# Antibody replacements against an XRE-family helix-turn-helix domain

The binder covers several helices and their adjoining loops, a surface mixing arginines, an exposed aspartate and a leucine-rich patch. The target is the XRE-family helix-turn-helix domain of a DNA-binding transcriptional regulator from Pseudomonadota.

Target sequence: MKPRTLTADERETALMALLRQLIQGNLTEGQLLRTLRREVLSLSQGDYADLVGISRRTLSDIERDTGNASLATMNRVFRPLGLRVGVLPRQPALLGRLLAEDGKQIEPTKKGN

Starting antibody Fv: VH: QVQLVQSGAEVKKPGASVKVSCKASGYTLTDNIMHWVRQAPGQGLEWMGRINRDDGHIKYAPRLQDRVTMTRDTSTSTVYMELSSLRSEDTAVYYCAREDIDGIKYWGQGTTVTVSS VL: DVVMTQSPLSLPVTLGQPASISCKSSQSLLLGFNFMHLNWFQQRPGQSPRRLIYWEKDRSSGVPDRFSGSGSGTDFTLKISRVEAEDVGVYYCMQDVQALDTFGQGTRLEIK

Predicted complex (target, then binder):
Amino acid sequence: MKPRTLTADERETALMALLRQLIQGNLTEGQLLRTLRREVLSLSQGDYADLVGISRRTLSDIERDTGNASLATMNRVFRPLGLRVGVLPRQPALLGRLLAEDGKQIEPTKKGN
Amino acid sequence: QVQLVQSGAEVKKPGASVKVSCKASGYTLTDNIMHWVRQAPGQGLEWMGRINRDDGHIKYAPRLQDRVTMTRDTSTSTVYMELSSLRSEDTAVYYCAREDIDGIKYWGQGTTVTVSS
Amino acid sequence: DVVMTQSPLSLPVTLGQPASISCKSSQSLLLGFNFMHLNWFQQRPGQSPRRLIYWEKDRSSGVPDRFSGSGSGTDFTLKISRVEAEDVGVYYCMQDVQALDTFGQGTRLEIK
């Protein structure tokens, strides 16, 4: 039996779960990328490398948490996923406050502004 | 500021080759990719391909892949597009285009290539 | 290859009135997470193209808010709420959902 295609809401739920694992330190950026590529987008490394405009070797290194990819390359590989590399607080208490939903929502911002 | 400066206009005969340069200045956080796009007189835009300036990865439009070659010179921040076996339908303005973090944004001034017998 | 089809190809509008340009793709521009890989460019007479919209609806820096994008799946729209004289030119949609980018044919906007 073929697995069913995820709906848009199911993809977003999966993304949010993986991002929480990343933020909690339970997942690396490489593991996140590999999981989203394989399980959400269903793309081979070759197809994904072509999509983002890098070599397959570079993509393989990133997914294995090896190599020395530039910030530019990291942002490029996450772009089809609607993600970018950014900075987060190092202190757990401050990070917890940032992520807390104490009745407030973080307003979306325009990209490139 | 981001600028793309292209080489000057060219007039070529059918069967010849043309090589257009594009020199990039300025920095964007995620710009590793240079595109080439052409526009025949009175026509729309046609994507020709892209080159990753960092690792050399290239993708060509299938329609042109047998005749187009893209190269880079990282020491001068210059990208080249060479089109061989020119035909009259290759008469066009040739643009280089550079990405920002969200895709194609910065365009060169265009290079007019005229192919006539 | 993803074919991008624009309509109308010629769009005369009255100054100050709204304008609407349609773009239809031969396949879905959705990849992953509800982000449509659809861009809009403006080319004023004698100039290089300029990016207006990326990801279907996000305005590029410096683009006035009278320009807006919308759409779903394969059907996309660029709207200008009030056309100004400087809006004369040709508008192109472009997809980058795959490694092969493709443009629509262009829509020429003119003031009547």

Antibody residues are marked heavy or light and numbered sequentially along each chain. Each mutant is built on and compared with the template, the best design so far. All structures and binding effects here, however plausible, are computed rather than measured.

## Heavy R50K + E99G

What follows from trading arginine for lysine and removing an acid?

Prediction: Stability is about the same, and the template stays. Heavy Lys50 keeps the arginine's hydrogen bonds to the backbone of target Asp50 and Leu51. Heavy Gly99 loses salt bridges to target Arg76 and Arg79, but a new bridge from heavy Asp31 to Arg76 may compensate.

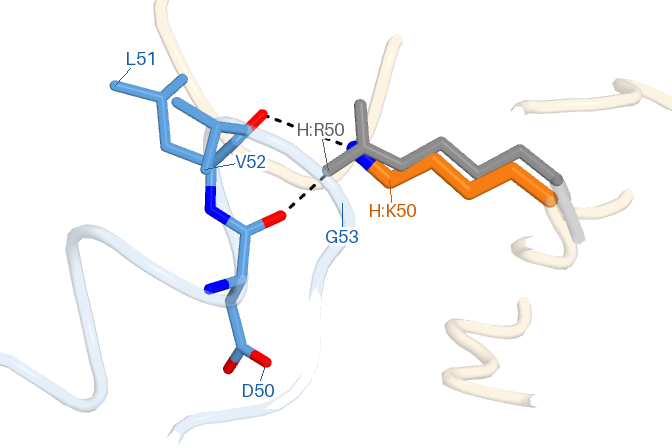
Heavy R50K near target Asp50 and Leu51, with the old side chain gray, the new one orange and target residues blue. Throughout, dashed lines are the polar contacts of just the one model drawn; the description keeps to bonds found in a majority of the models.

## Light F35P + A99Y

What if one light loop loses an aromatic ring and another gains one?

Prediction: The pair makes little difference and is not kept. Light Pro35 only grazes target Gly82, where phenylalanine packs, while light Tyr99 rests against target Asp50 as alanine does.

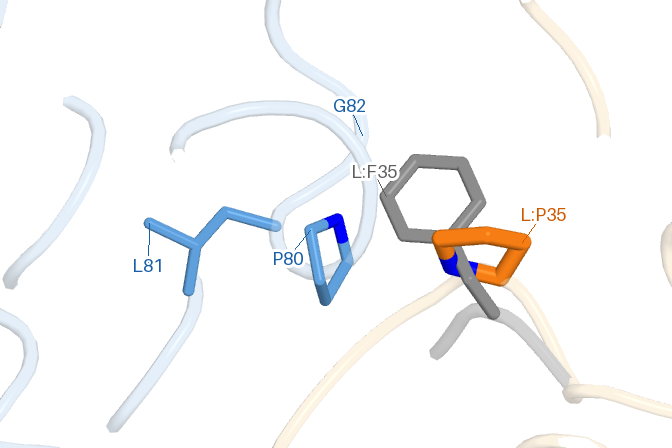
Light F35P beside target Pro80, Leu81 and Gly82.

## Light S61T + A99L

How does enlarging two small side chains affect the complex?

Prediction: It destabilizes the complex. In the template, light Ser61 brushes target Asn113 and light Ala99 lies against target Asp50. The mutant cannot be placed reliably, so its contacts offer no explanation.

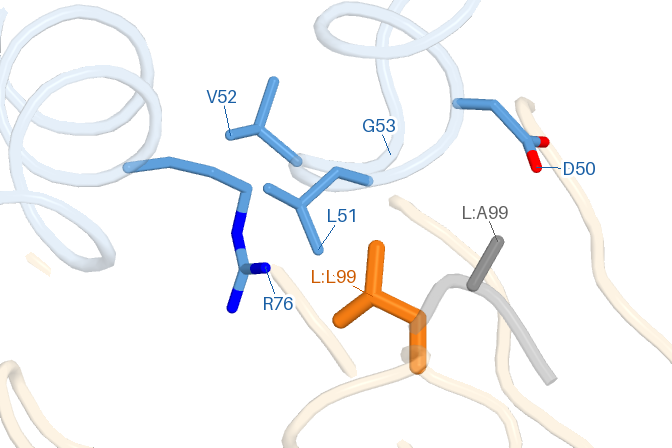
Light A99L with target Asp50, Leu51 and Arg76.

## Heavy H57N + light N34P

What do an amide and a proline do here?

Prediction: Stability hardly changes, so the template stands. Heavy Asn57 still packs against target Gly53 and Ile54 but lacks histidine's hydrogen bonds to Asp50 and the Ile54 backbone. Light Pro34 gives up a faint contact with target Ala8. Why these losses cost so little is unclear.

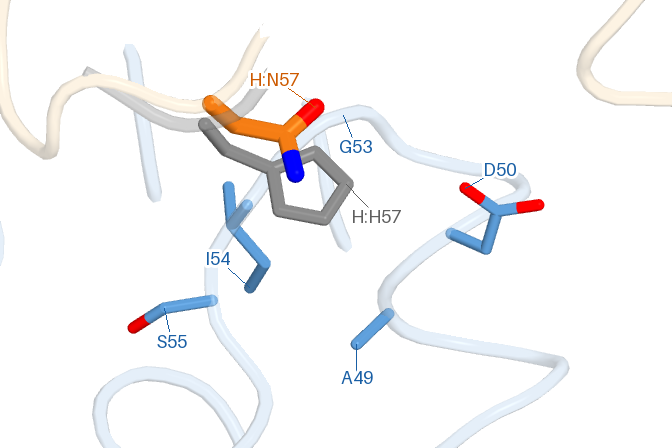
Heavy H57N near target Asp50, Gly53 and Ile54.

## Light F33W + H37I

How does a larger ring fare alongside a branched hydrophobe?

Prediction: Together they destabilize the complex, leaving no dependable pose. The template's light Phe33 nestles among target Arg11, Leu15, Val40 and Leu81, and light His37 meets target Pro80. Tryptophan may crowd that patch, though either replacement could be responsible.

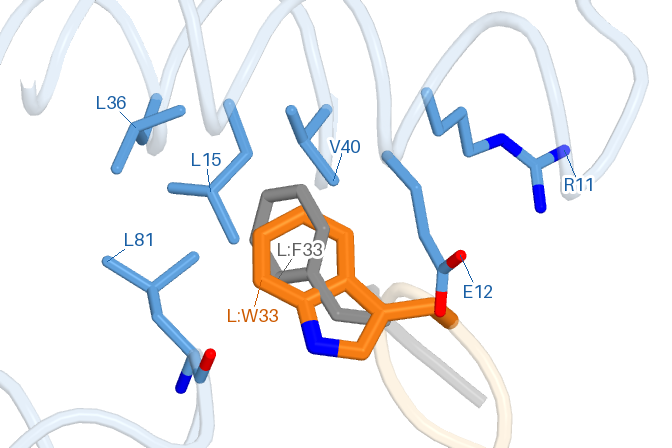
Light F33W among target Arg11, Leu15, Val40 and Leu81.

## Light N34P + A99D

What happens when the proline is paired with an acid?

Prediction: The complex is destabilized, and its geometry is uncertain. Light Asp99 would put negative charge beside target Asp50. Repulsion is a reasonable suspicion, since light Pro34 is tolerated in another pairing.

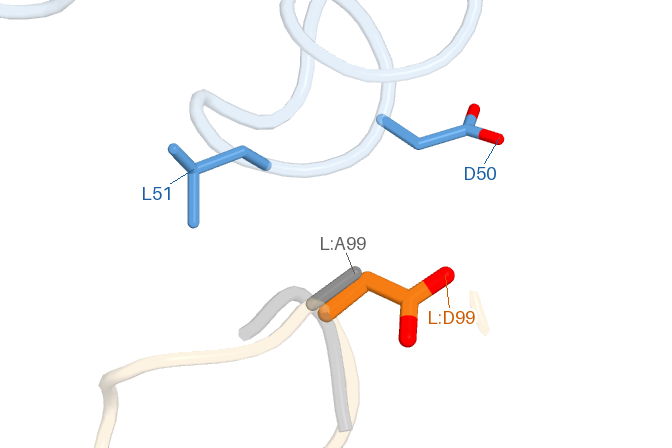
Light A99D beside target Asp50 and Leu51.

## Light R59W + A99K

What about a positive charge there, together with a new tryptophan?

Prediction: This mutant is expected to destabilize the complex. Light Arg59 has no lasting target contact in the template. Light Lys99 could in principle pair with target Asp50, but no trustworthy pose emerges to support that idea.

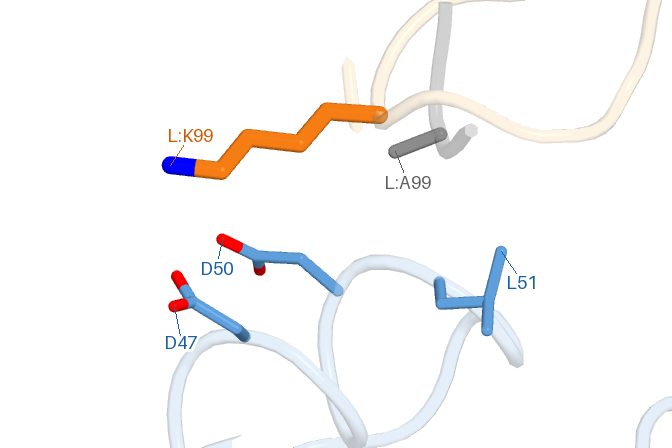
Light A99K with target Asp47, Asp50 and Leu51.

## Heavy H57Y + light F35M

How do tyrosine and methionine compare with the rings they replace?

Prediction: They stabilize the complex, and both enter the template. Heavy Tyr57 retains a hydrogen bond to target Asp50 and extends its packing from Gly53 and Ile54 to Asp50 and Ser55. Light Met35 preserves the contact with target Gly82. The broader tyrosine ring may cover the target loop better, although its effect is not isolated.

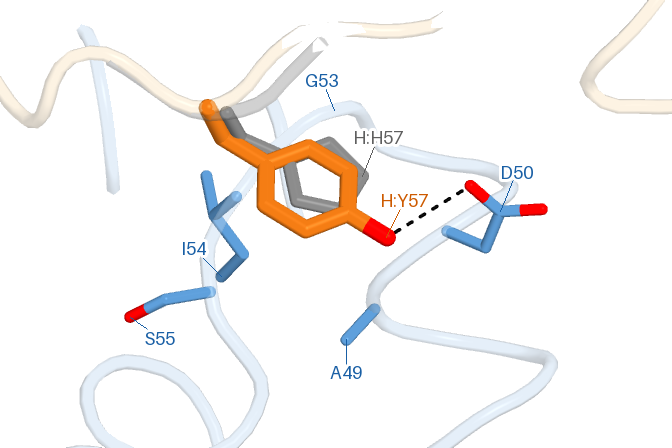
Heavy H57Y against target Asp50, Gly53, Ile54 and Ser55.

## Heavy Y106H + light A99V

What comes of a smaller heavy-chain ring and a branched light-chain residue?

Prediction: The replacements destabilize the complex. Neither residue at heavy 106 steadily touches the target, and light Val99 still meets target Asp50. The contacts leave this result unexplained.

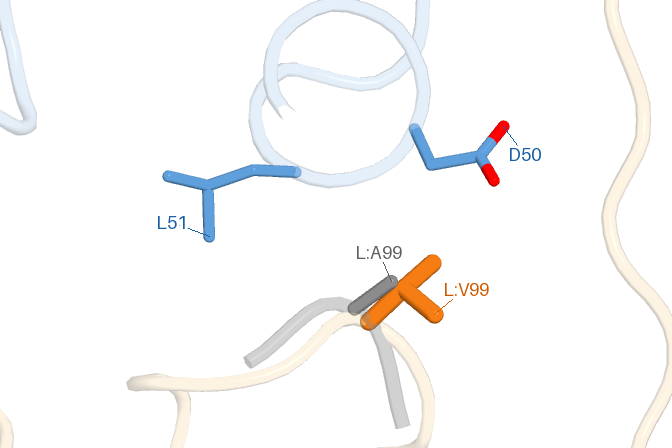
Light A99V next to target Asp50 and Leu51.

## Heavy T30V + I33L

Do two replacements of similar size in the first heavy loop matter?

Prediction: The complex is stabilized, and this mutant becomes the template. Where threonine only skims the target, heavy Val30 packs against target Asn75 and Arg76 and hydrogen-bonds to Arg76 through its backbone. Heavy Leu33 keeps isoleucine's contacts with target Gly53 and Arg76, while heavy Asn32 gains a hydrogen bond to that arginine. The pair may seat the loop more snugly.

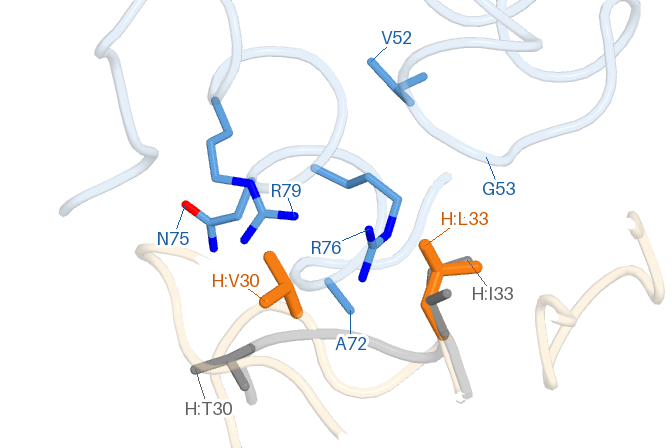
Heavy T30V + I33L near target Gly53, Asn75 and Arg76.

## Light L30K + M35F

What if phenylalanine returns, accompanied by a lysine?

Prediction: Stability stays roughly level, and neither replacement is kept. Light Lys30 just reaches target Ala8, whereas leucine has no steady contact. Light Phe35 touches target Leu81 as well as Gly82, without evident benefit.

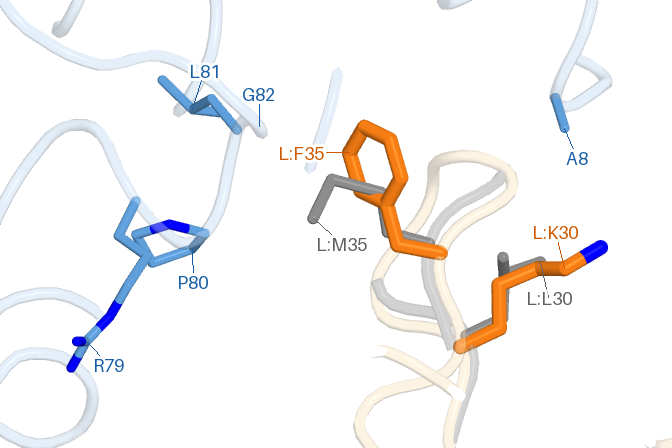
Light L30K + M35F with target Ala8, Leu81 and Gly82.

## Heavy D31S + N32I

What results from removing a charge and exchanging an amide for a hydrocarbon?

Prediction: The combination stabilizes the complex and joins the template. Heavy Ile32 trades hydrogen bonds to target Thr73 and Arg76 for packing across Ala72, Thr73 and Arg76. Heavy Ser31, like aspartate, grazes target Ala72, and heavy Val30 loses its contacts. Covering the nonpolar parts of this helix may outweigh those losses, though the two replacements are not tested separately.

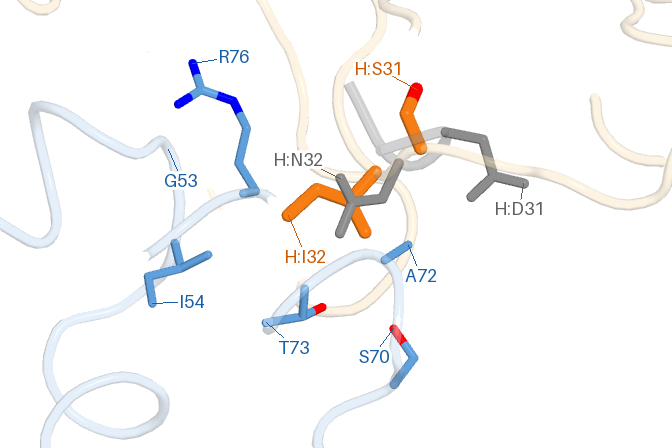
Heavy D31S + N32I beside target Ala72, Thr73 and Arg76.

## Heavy G103D + K105T

How does a more negative third heavy loop fare?

Prediction: It destabilizes the complex. Heavy Asp103 forms a salt bridge with target Arg79, which glycine hardly reaches, and touches target Lys111. Heavy 105 has no steady contact either way. However, heavy Ile101 loses its backbone hydrogen bond to target Arg79, which now lies near light Arg51. The lost bond and like charges may cost more than the bridge provides.

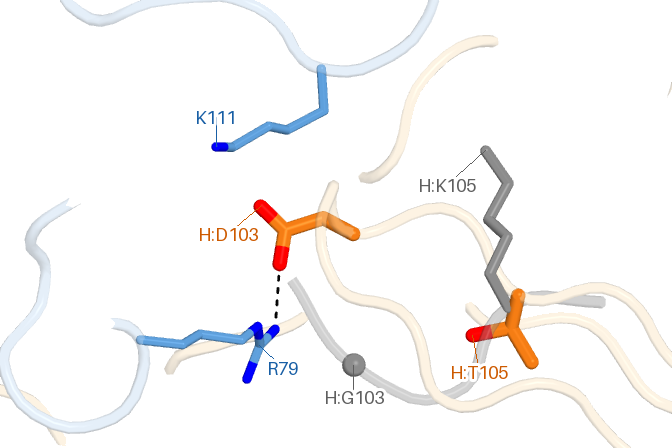
Heavy G103D + K105T near target Arg79 and Lys111, with the old binder laid onto the new pose.

## Heavy Y57R + light F33Y

What happens when two aromatic positions become more polar?

Prediction: The complex is greatly destabilized, with no reliable pose. Heavy Arg57 removes the ring covering target Asp50 and Gly53 through Ser55, while light Tyr33 would bring a hydroxyl toward target Leu15, Leu36, Val40 and Leu81. Either could disrupt packing.

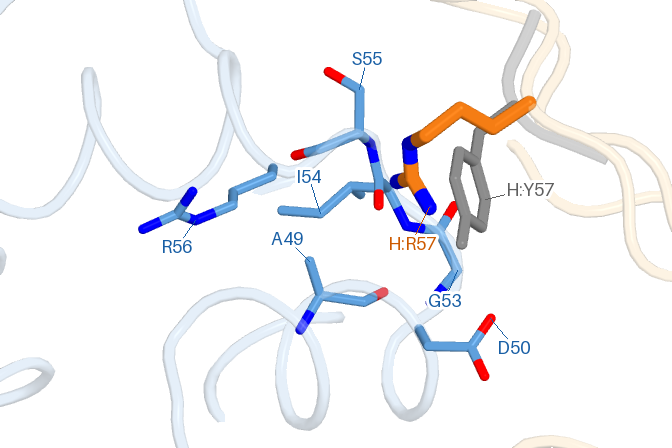
Heavy Y57R near target Asp50, Gly53, Ile54 and Ser55, with the mutant laid onto the template's pose.

## What this target wants

The best design carries heavy T30V + D31S + N32I + I33L + H57Y and light F35M. It is predicted to form a far more stable complex than the start, with moderate confidence in the modelled interface.

Final sequence: VH: QVQLVQSGAEVKKPGASVKVSCKASGYTLVSILMHWVRQAPGQGLEWMGRINRDDGYIKYAPRLQDRVTMTRDTSTSTVYMELSSLRSEDTAVYYCAREDIDGIKYWGQGTTVTVSS VL: DVVMTQSPLSLPVTLGQPASISCKSSQSLLLGFNMMHLNWFQQRPGQSPRRLIYWEKDRSSGVPDRFSGSGSGTDFTLKISRVEAEDVGVYYCMQDVQALDTFGQGTRLEIK

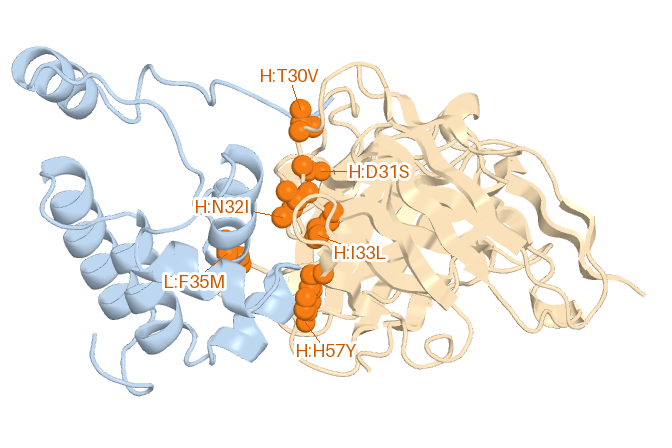
The final complex, with the target pale blue, the binder pale orange and side chains that differ from the start as orange spheres.

The predictions favor aliphatic side chains at heavy 32 and 33 around target Arg76, tyrosine at heavy 57 over the target's Gly53 loop, and phenylalanine at light 33 in the leucine-rich patch. Light 35 accepts methionine or phenylalanine. All these preferences come from paired replacements.

Polar contacts complete the modelled interface. Heavy Arg50 and Lys59 engage target Asp50, the backbone of heavy Asp100 and Ile101 holds target Arg79, and heavy Glu99 bridges target Arg76 and Arg79, although one mutant tolerates its loss.

The predictions argue for caution with larger or more polar rings at light 33, arginine at heavy 57, and new salt bridges that displace backbone bonds. Alanine is the prudent choice at light 99: mutants carrying leucine, valine, aspartate or lysine fare worse, yet one with tyrosine holds level, so size alone is no explanation.